The target is a nucleotidyltransferase family protein from Azospira: MTSPAPLIQEALPGGDFGPGDKRQQYRNRLCRERSAAAANRAVALLAEMGIKSRIFGPLTRNREDFSPGSGIDLCVFDENPLNGPEGPRYRDIMLAVSTAGEGLLIQVHFLSQLSPPLARTVQSTGLPRIN

The starting design is a 77-residue minibinder: GEFEDYFPEPHPEFLSGDETLEEARRKLRRQRAIQIIFQIKRHAEAQGISARALLEELKDEFSPEMLAAIEELGLLD

Predicted complex (target, then binder):
Amino acid sequence: MTSPAPLIQEALPGGDFGPGDKRQQYRNRLCRERSAAAANRAVALLAEMGIKSRIFGPLTRNREDFSPGSGIDLCVFDENPLNGPEGPRYRDIMLAVSTAGEGLLIQVHFLSQLSPPLARTVQSTGLPRIN
Amino acid sequence: GEFEDYFPEPHPEFLSGDETLEEARRKLRRQRAIQIIFQIKRHAEAQGISARALLEELKDEFSPEMLAAIEELGLLD
């Protein structure tokens, strides 16, 4: 019997530690490294499918502010509606993102569904890769 | 289930136009459910059982809300 823990990769520690705790700081850094790698894989897989995407949100901010609760935010540029949330490629997009996540949840956003201010921010400052 | 307590919440600043926080939670839960379904299918295939059978073995690991999301998508079969 396989537990769902590997299916979800929920090795995230509890959030009771303060910001100065070296153990929590190490877990935060490791979580960020894994999250960045997952996001980078997602952008690459979508690009191989001809689909533009950009990383935004906490991964693009101060790395020292990243924690397990920060999450991974990826915007699919669905200017072509075929790549959109109602389009025929939706399942393929979600499969690619799930594969890239390797158990980490990647929150998918579609450019067409973002508020205009957020869409402009993602278009101007979204990243194709986190270093 | 307890697994939902470890997933990130939607960011209020990333809500689409008229979307409420609760609507954003439902969308995030749906995306999580899709990822869970793909993993269940992979593990079930490796075990030689149906995805439905594996979900039944694991159902106590998921909240009722997540199980409902998994069923609503219709992707298990």

The site spans a target helix carrying M94, L95 and S98, the loop and strand from L105 to H109, and a neighboring patch around F56, D73 and L118. The binder meets it mainly with its first helix and the long loop before it. All structures are predictions, and all effects on binding are computed from them, not measured. Each candidate makes replacements in the baseline, the best design so far.

## Candidate 1: H11Y/F14D/R42G/E57L

With H11Y/F14D/R42G/E57L, computed binding goes down. The candidate cannot be placed reliably on the target, so only the old contacts offer clues. Binder loop residue F14 rests against target F56, D73, H109 and L118, and an aspartate there would trade a ring for a negative charge beside D73. That is a plausible cost, but the other replacements may contribute. The starting design remains the baseline.

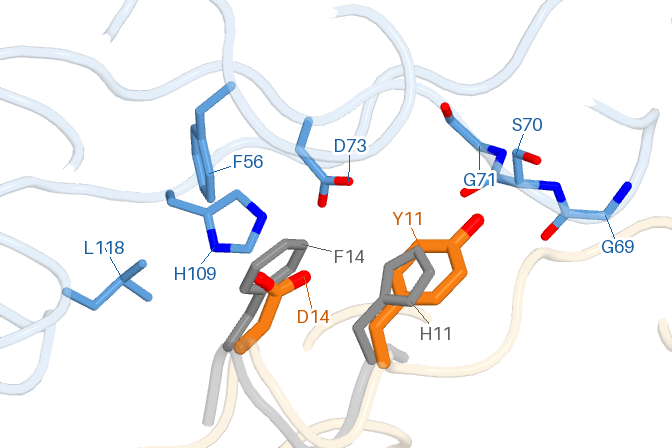
F14D and H11Y, overlaid on the earlier pose near target F56, S70, D73 and H109, with old side chains gray, new ones orange and target residues blue. Throughout, dashed lines are the polar contacts of just the one model drawn; some don't hold up in repeat predictions, and the text doesn't count them.

## Candidate 2: R32Y

R32Y is expected to be a much stronger binder. On the binder's first helix, both arginine and tyrosine lie against target L105, but a flat ring probably covers leucine better than a flexible, charged chain does. Elsewhere, binder H11 gains contact with target P58 and a hydrogen bond to D73, while binder Q35 reaches target V97. R32Y enters the baseline.

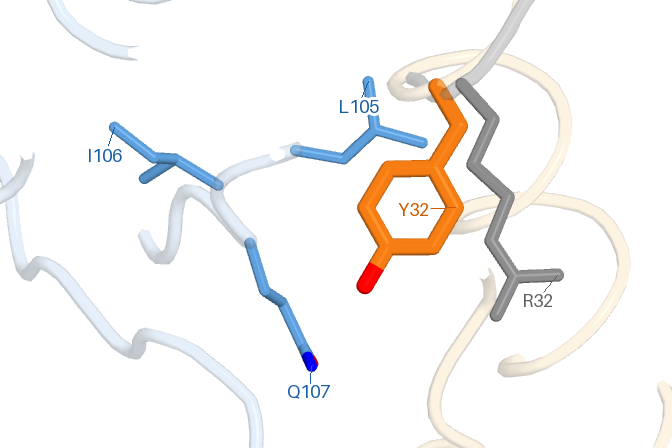
R32Y beside target L105, I106 and Q107.

## Candidate 3: K27M/I34E/Q39F/L58V

K27M/I34E/Q39F/L58V leaves computed binding about level. On the first helix, binder E34 keeps the contact with target M94 and adds a salt bridge to R91. Binder F39 reaches target E102 and G103 but cannot make glutamine's side-chain hydrogen bonding to S98, and binder V58 loses touch with target L7. Gains and losses may cancel, and none of these replacements is kept.

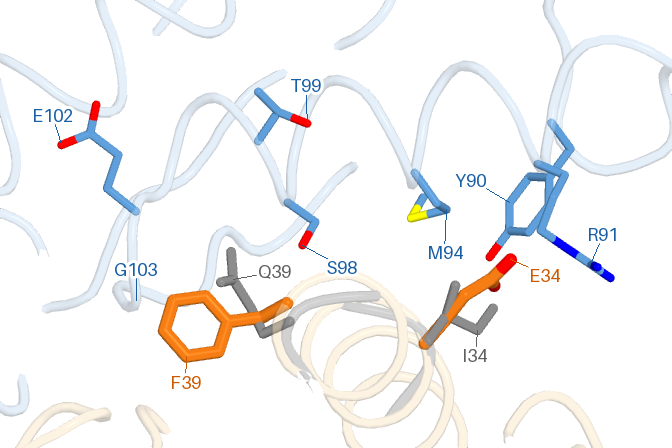
Q39F and I34E with target R91, M94, S98, E102 and G103.

## Candidate 4: F14L/S16E/Y32R/K59G

Computed binding falls sharply with F14L/S16E/Y32R/K59G, and the predicted arrangement becomes uncertain. Y32R undoes the gain from candidate 2 at target L105, so it likely explains part of the drop. F14L also removes the binder's ring from the patch around target F56 and H109, though its share cannot be separated out. The baseline stands.

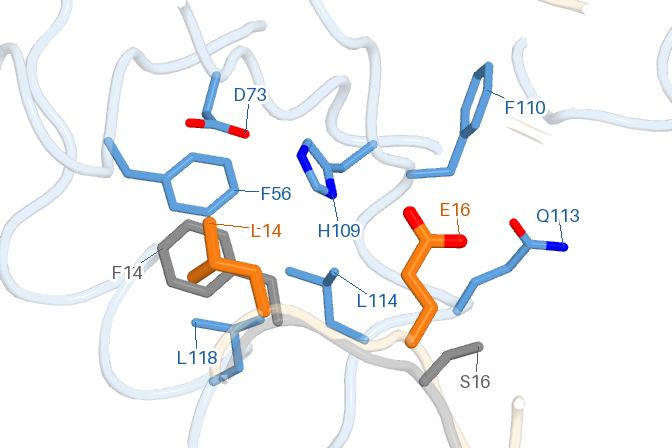
F14L and S16E near target F56, H109, Q113 and L118.

## Candidate 5: Y6T/Q31L/H43F/L75E

Y6T/Q31L/H43F/L75E is computed to be highly unfavorable and is set aside. No dependable model of the complex emerges. In the baseline, binder Q31 lies against target M94 and V108 and hydrogen bonds to the V108 backbone, which a leucine side chain cannot do. Binder Y6, H43 and L75 also touch the target, so the cause remains open.

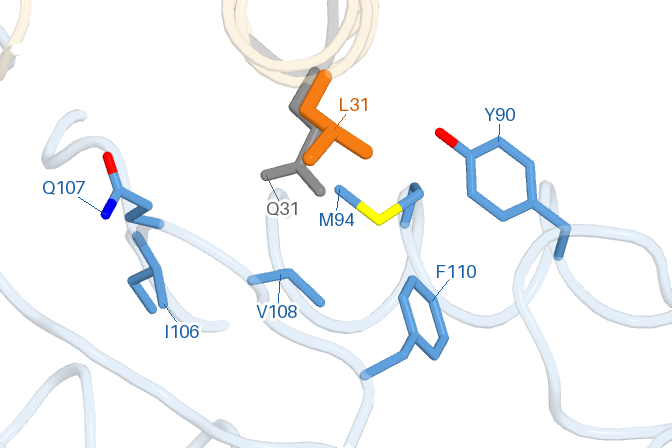
Q31L among target M94, Q107 and V108.

## Candidate 6: E9K

With E9K, predicted binding is essentially unchanged. This binder loop position only grazes target Q107, whether it holds glutamate or lysine. Reversing a charge probably matters little when the side chain has no close partner. The baseline keeps E9.

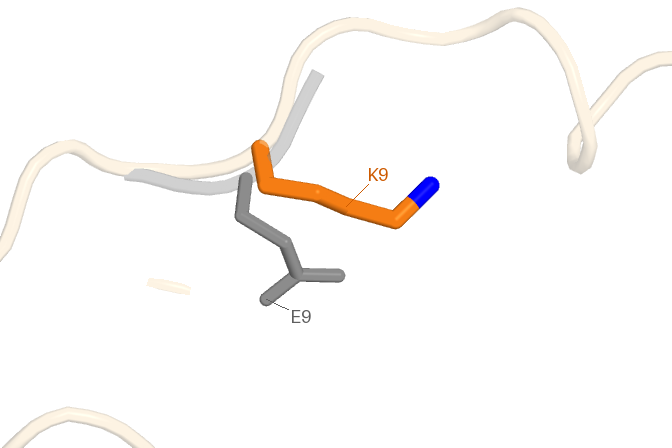
E9K, with no target residue near enough to be drawn.

## Candidate 7: F38L

F38L is expected to be a weaker binder. From the binder's first helix, F38 spans target M94, L95 and S98. Leucine retains M94 and L95 but no longer reaches S98, which suggests that this surface needs a side chain that is large as well as hydrophobic. F38 stays.

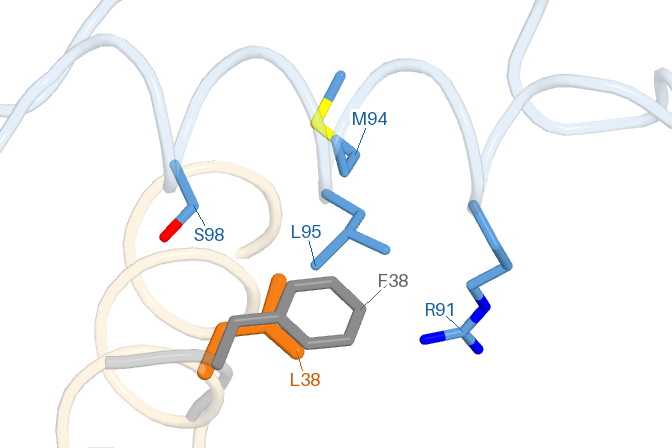
F38L facing target M94, L95 and S98.

## Candidate 8: F14W

Computed binding goes up with F14W. In the binder's loop, tryptophan touches the same target residues as phenylalanine: F56, G57, D73, H109 and L118. Its larger ring system probably fills that patch more completely. The gain comes even though binder H11 loses its hydrogen bond to the target S70 backbone and binder E13 loses its salt bridge to target R61. W14 joins Y32 in the baseline.

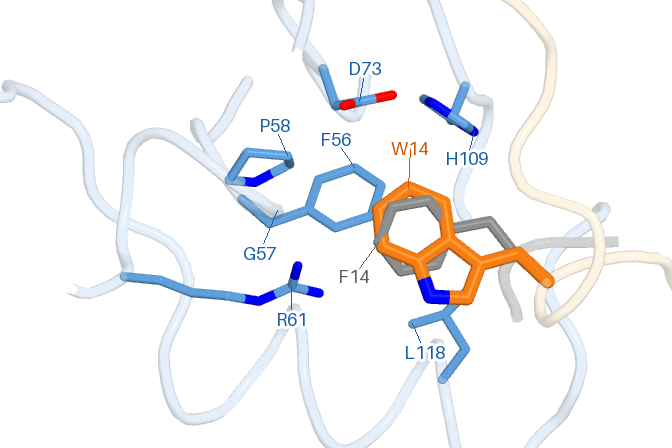
F14W amid target F56, G57, D73, H109 and L118.

## Candidate 9: W14D

W14D is computed to be strongly unfavorable. Of the tryptophan's partners on the target, aspartate keeps only L118. A short, charged side chain likely leaves the patch uncovered and may be repelled by target D73. Made alone, this replacement supports the suspicion about aspartate raised in candidate 1. W14 is retained.

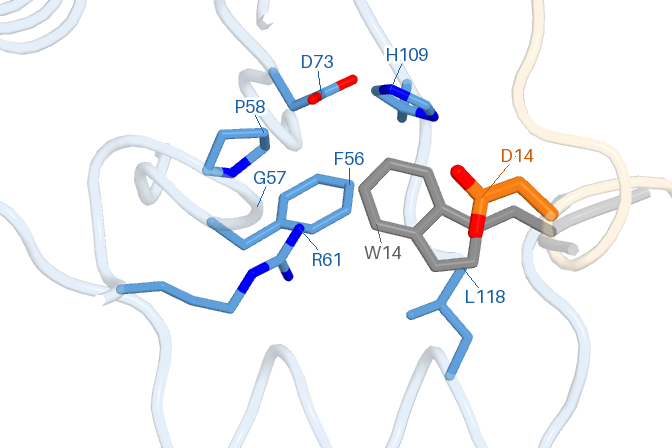
W14D with target F56, D73, H109 and L118.

## Candidate 10: E2I/E4D/D5K/H43D

E2I/E4D/D5K/H43D is expected to be a stronger binder. Near the binder's N-terminus, I2 and D4 only brush target G103, and K5 has no lasting partner. On the first helix, D43 gives up histidine's contacts with target P6 and L7.

The binder also shifts, with F3 and F7 leaving target I8. Binder Y6 now meets target P68, binder I36 regains target L105, and binder R42 hydrogen bonds to the target S98 backbone. The benefit may come from this reseating, but no single replacement can be credited. All four pass into the baseline.

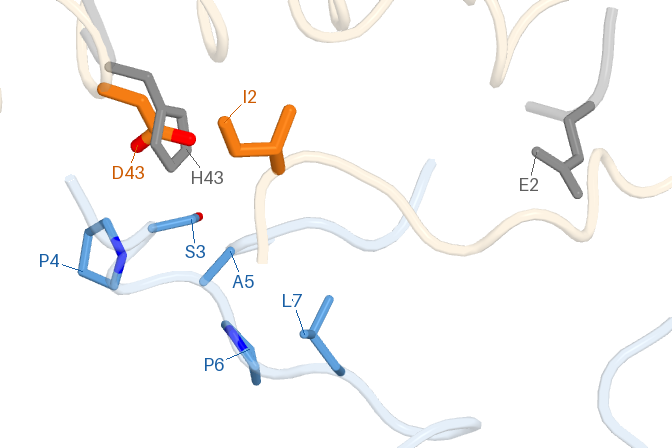
H43D and E2I, shown with target P4, P6 and L7.

## Candidate 11: F38Q

With F38Q, computed binding goes down steeply. Glutamine still touches target L95 and S98 but loses M94. The binder moves, and its loop suffers too: H11 loses packing against target P58 and D73, and W14 against target G57. Together with F38L, this suggests that the broad nonpolar ring helps seat the whole binder. The baseline keeps F38.

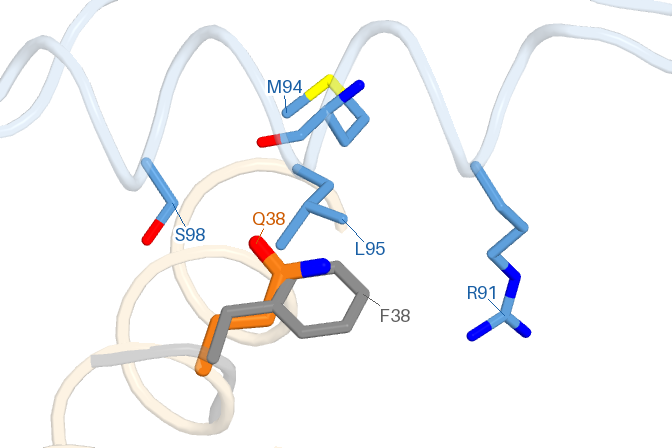
F38Q opposite target M94, L95 and S98.

## Candidate 12: Q35L

Q35L is expected to be a far weaker binder. On the first helix, binder Q35 lies against target V97, S98 and L105, and its side chain hydrogen bonds to the I106 backbone. Leucine preserves the packing and even adds target M94, but cannot form that bond. Extra nonpolar contact apparently does not make up for leaving a backbone group without its partner. Q35 remains.

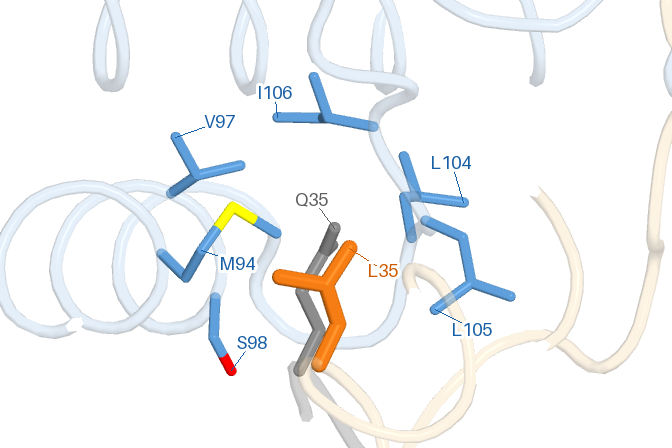
Q35L surrounded by target M94, V97, S98, L105 and I106.

## Candidate 13: D4E/L28T/Q35N/I49V

D4E/L28T/Q35N/I49V is computed to be very unfavorable, and its placement on the target is unresolved. Asparagine keeps the amide at binder position 35 but is one carbon shorter, so it may not reach the target I106 backbone. L28T also shrinks a binder side chain that rests on target Q107, and could share the cost. Nothing is carried forward.

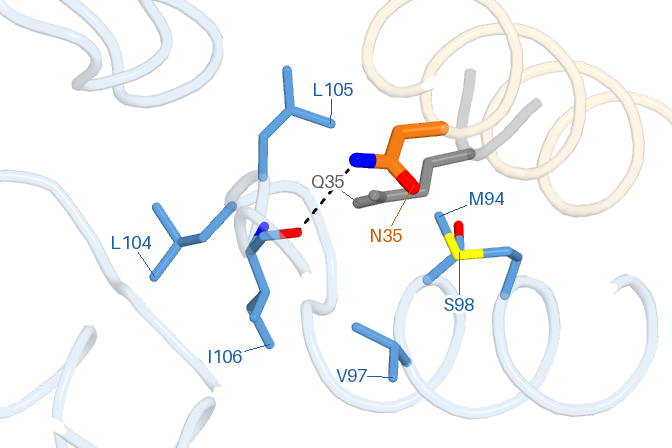
Q35N near target V97, S98, L105 and I106.

## Candidate 14: H11K

H11K makes no clear difference to computed binding. Binder H11 contacts target P58 and hydrogen bonds to D73. Lysine keeps P58, forms a salt bridge with D73 and adds a hydrogen bond to the target S70 backbone. Either residue appears to suit this acidic spot, with lysine's flexibility perhaps offsetting its new bonds. The baseline keeps H11.

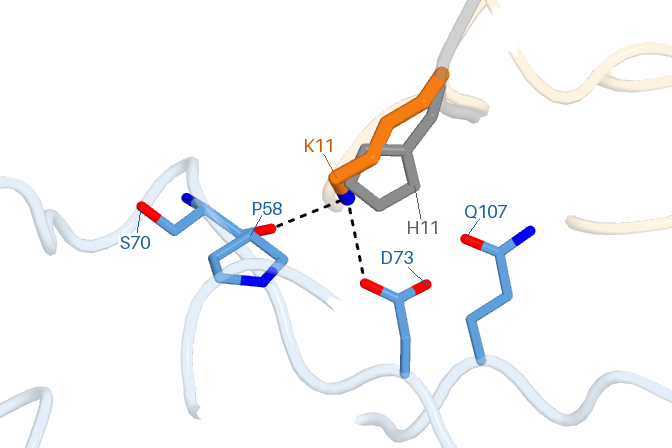
H11K with target P58, S70 and D73.

## Candidate 15: F3L/Y6K/E9D/L28M

Computed binding goes down with F3L/Y6K/E9D/L28M. In the binder's loop, K6 loses tyrosine's contact with target P68, and D9 lacks the hydrogen bond that the E9 backbone now makes to target Q107. Binder M28 still rests on Q107, while binder position 3 stays marginal. A looser loop is a reasonable explanation, though the replacements are not tested separately. The baseline is unchanged.

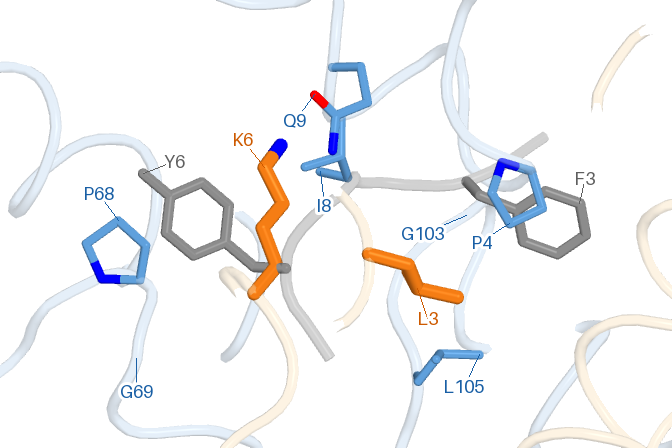
Y6K and F3L near target P68, G103 and L105.

## Candidate 16: Y32D/Q35E/F38L/I49L

Y32D/Q35E/F38L/I49L is expected to be a much weaker binder, and the prediction settles on no trustworthy arrangement. F38L is already unfavorable alone. In addition, Y32D removes the ring over target L105, and Q35E replaces the amide that bonds to the target I106 backbone with a carboxylate, which cannot donate a hydrogen bond. Several losses probably add up, and the candidate is dropped.

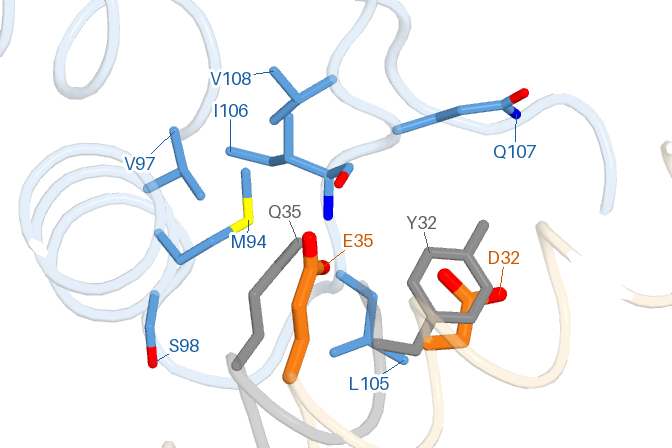
Q35E and Y32D, overlaid on the earlier pose beside target V97, S98, L105 and I106.

## Candidate 17: I2A/E9R/R30H/I34K

I2A/E9R/R30H/I34K lowers computed binding greatly, leaving the binder's position in doubt. Binder I34 rests on target M94, and a lysine there might be repelled by target R91, which pairs with glutamate in candidate 3. Binder E9 bonds through its backbone, and I2 and R30 hardly engage the target, so the old contacts give no firm explanation. The baseline holds.

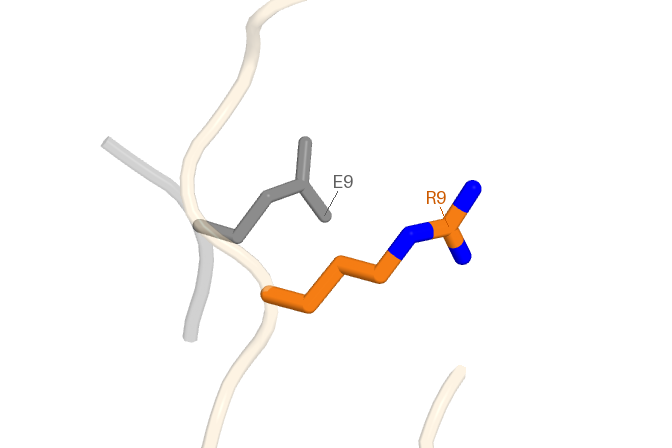
E9R, overlaid on the earlier pose, with no target residue within drawing range.

## What the target wants

The best design is candidate 10, which carries E2I/E4D/D5K/F14W/R32Y/H43D: GIFDKYFPEPHPEWLSGDETLEEARRKLRRQYAIQIIFQIKRDAEAQGISARALLEELKDEFSPEMLAAIEELGLLD

It is expected to be a much stronger binder than the starting design, and its interface is predicted with confidence.

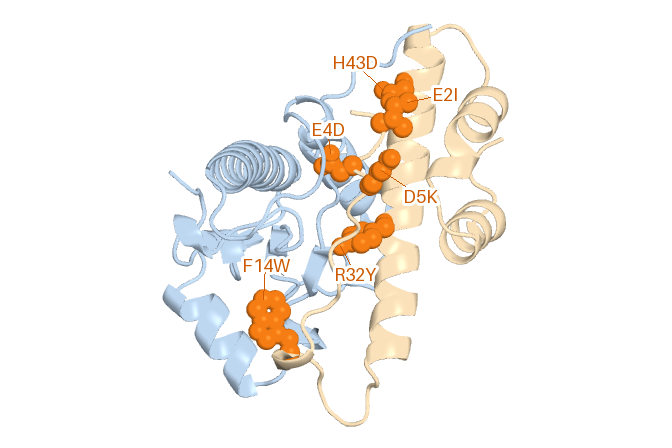
The final complex, with the target pale blue, the binder pale orange and side chains that differ from the start as orange spheres.

The predictions favor aromatic side chains at three binder positions: tryptophan at 14 against target F56, H109 and L118, tyrosine at 32 over target L105, and phenylalanine at 38 across target M94, L95 and S98. Between the last two, they favor glutamine at 35, which both packs and hydrogen bonds to the target I106 backbone. Binder Q31 makes a similar bond to target V108, although it is never replaced alone.

Beside target D73, binder position 11 accepts histidine or lysine. Binder Y6, L28, I34 and R42 add supporting contacts in the model, but their individual worth is untested.

The predictions argue against aspartate at binder position 14, a return to arginine at 32, a smaller or polar side chain at 38, and trading the amide at 35 for a purely hydrophobic group. New salt bridges bring no clear gain in these candidates. What the models favor is broad rings on the target's nonpolar patches, with the hydrogen bonds to its backbone kept intact.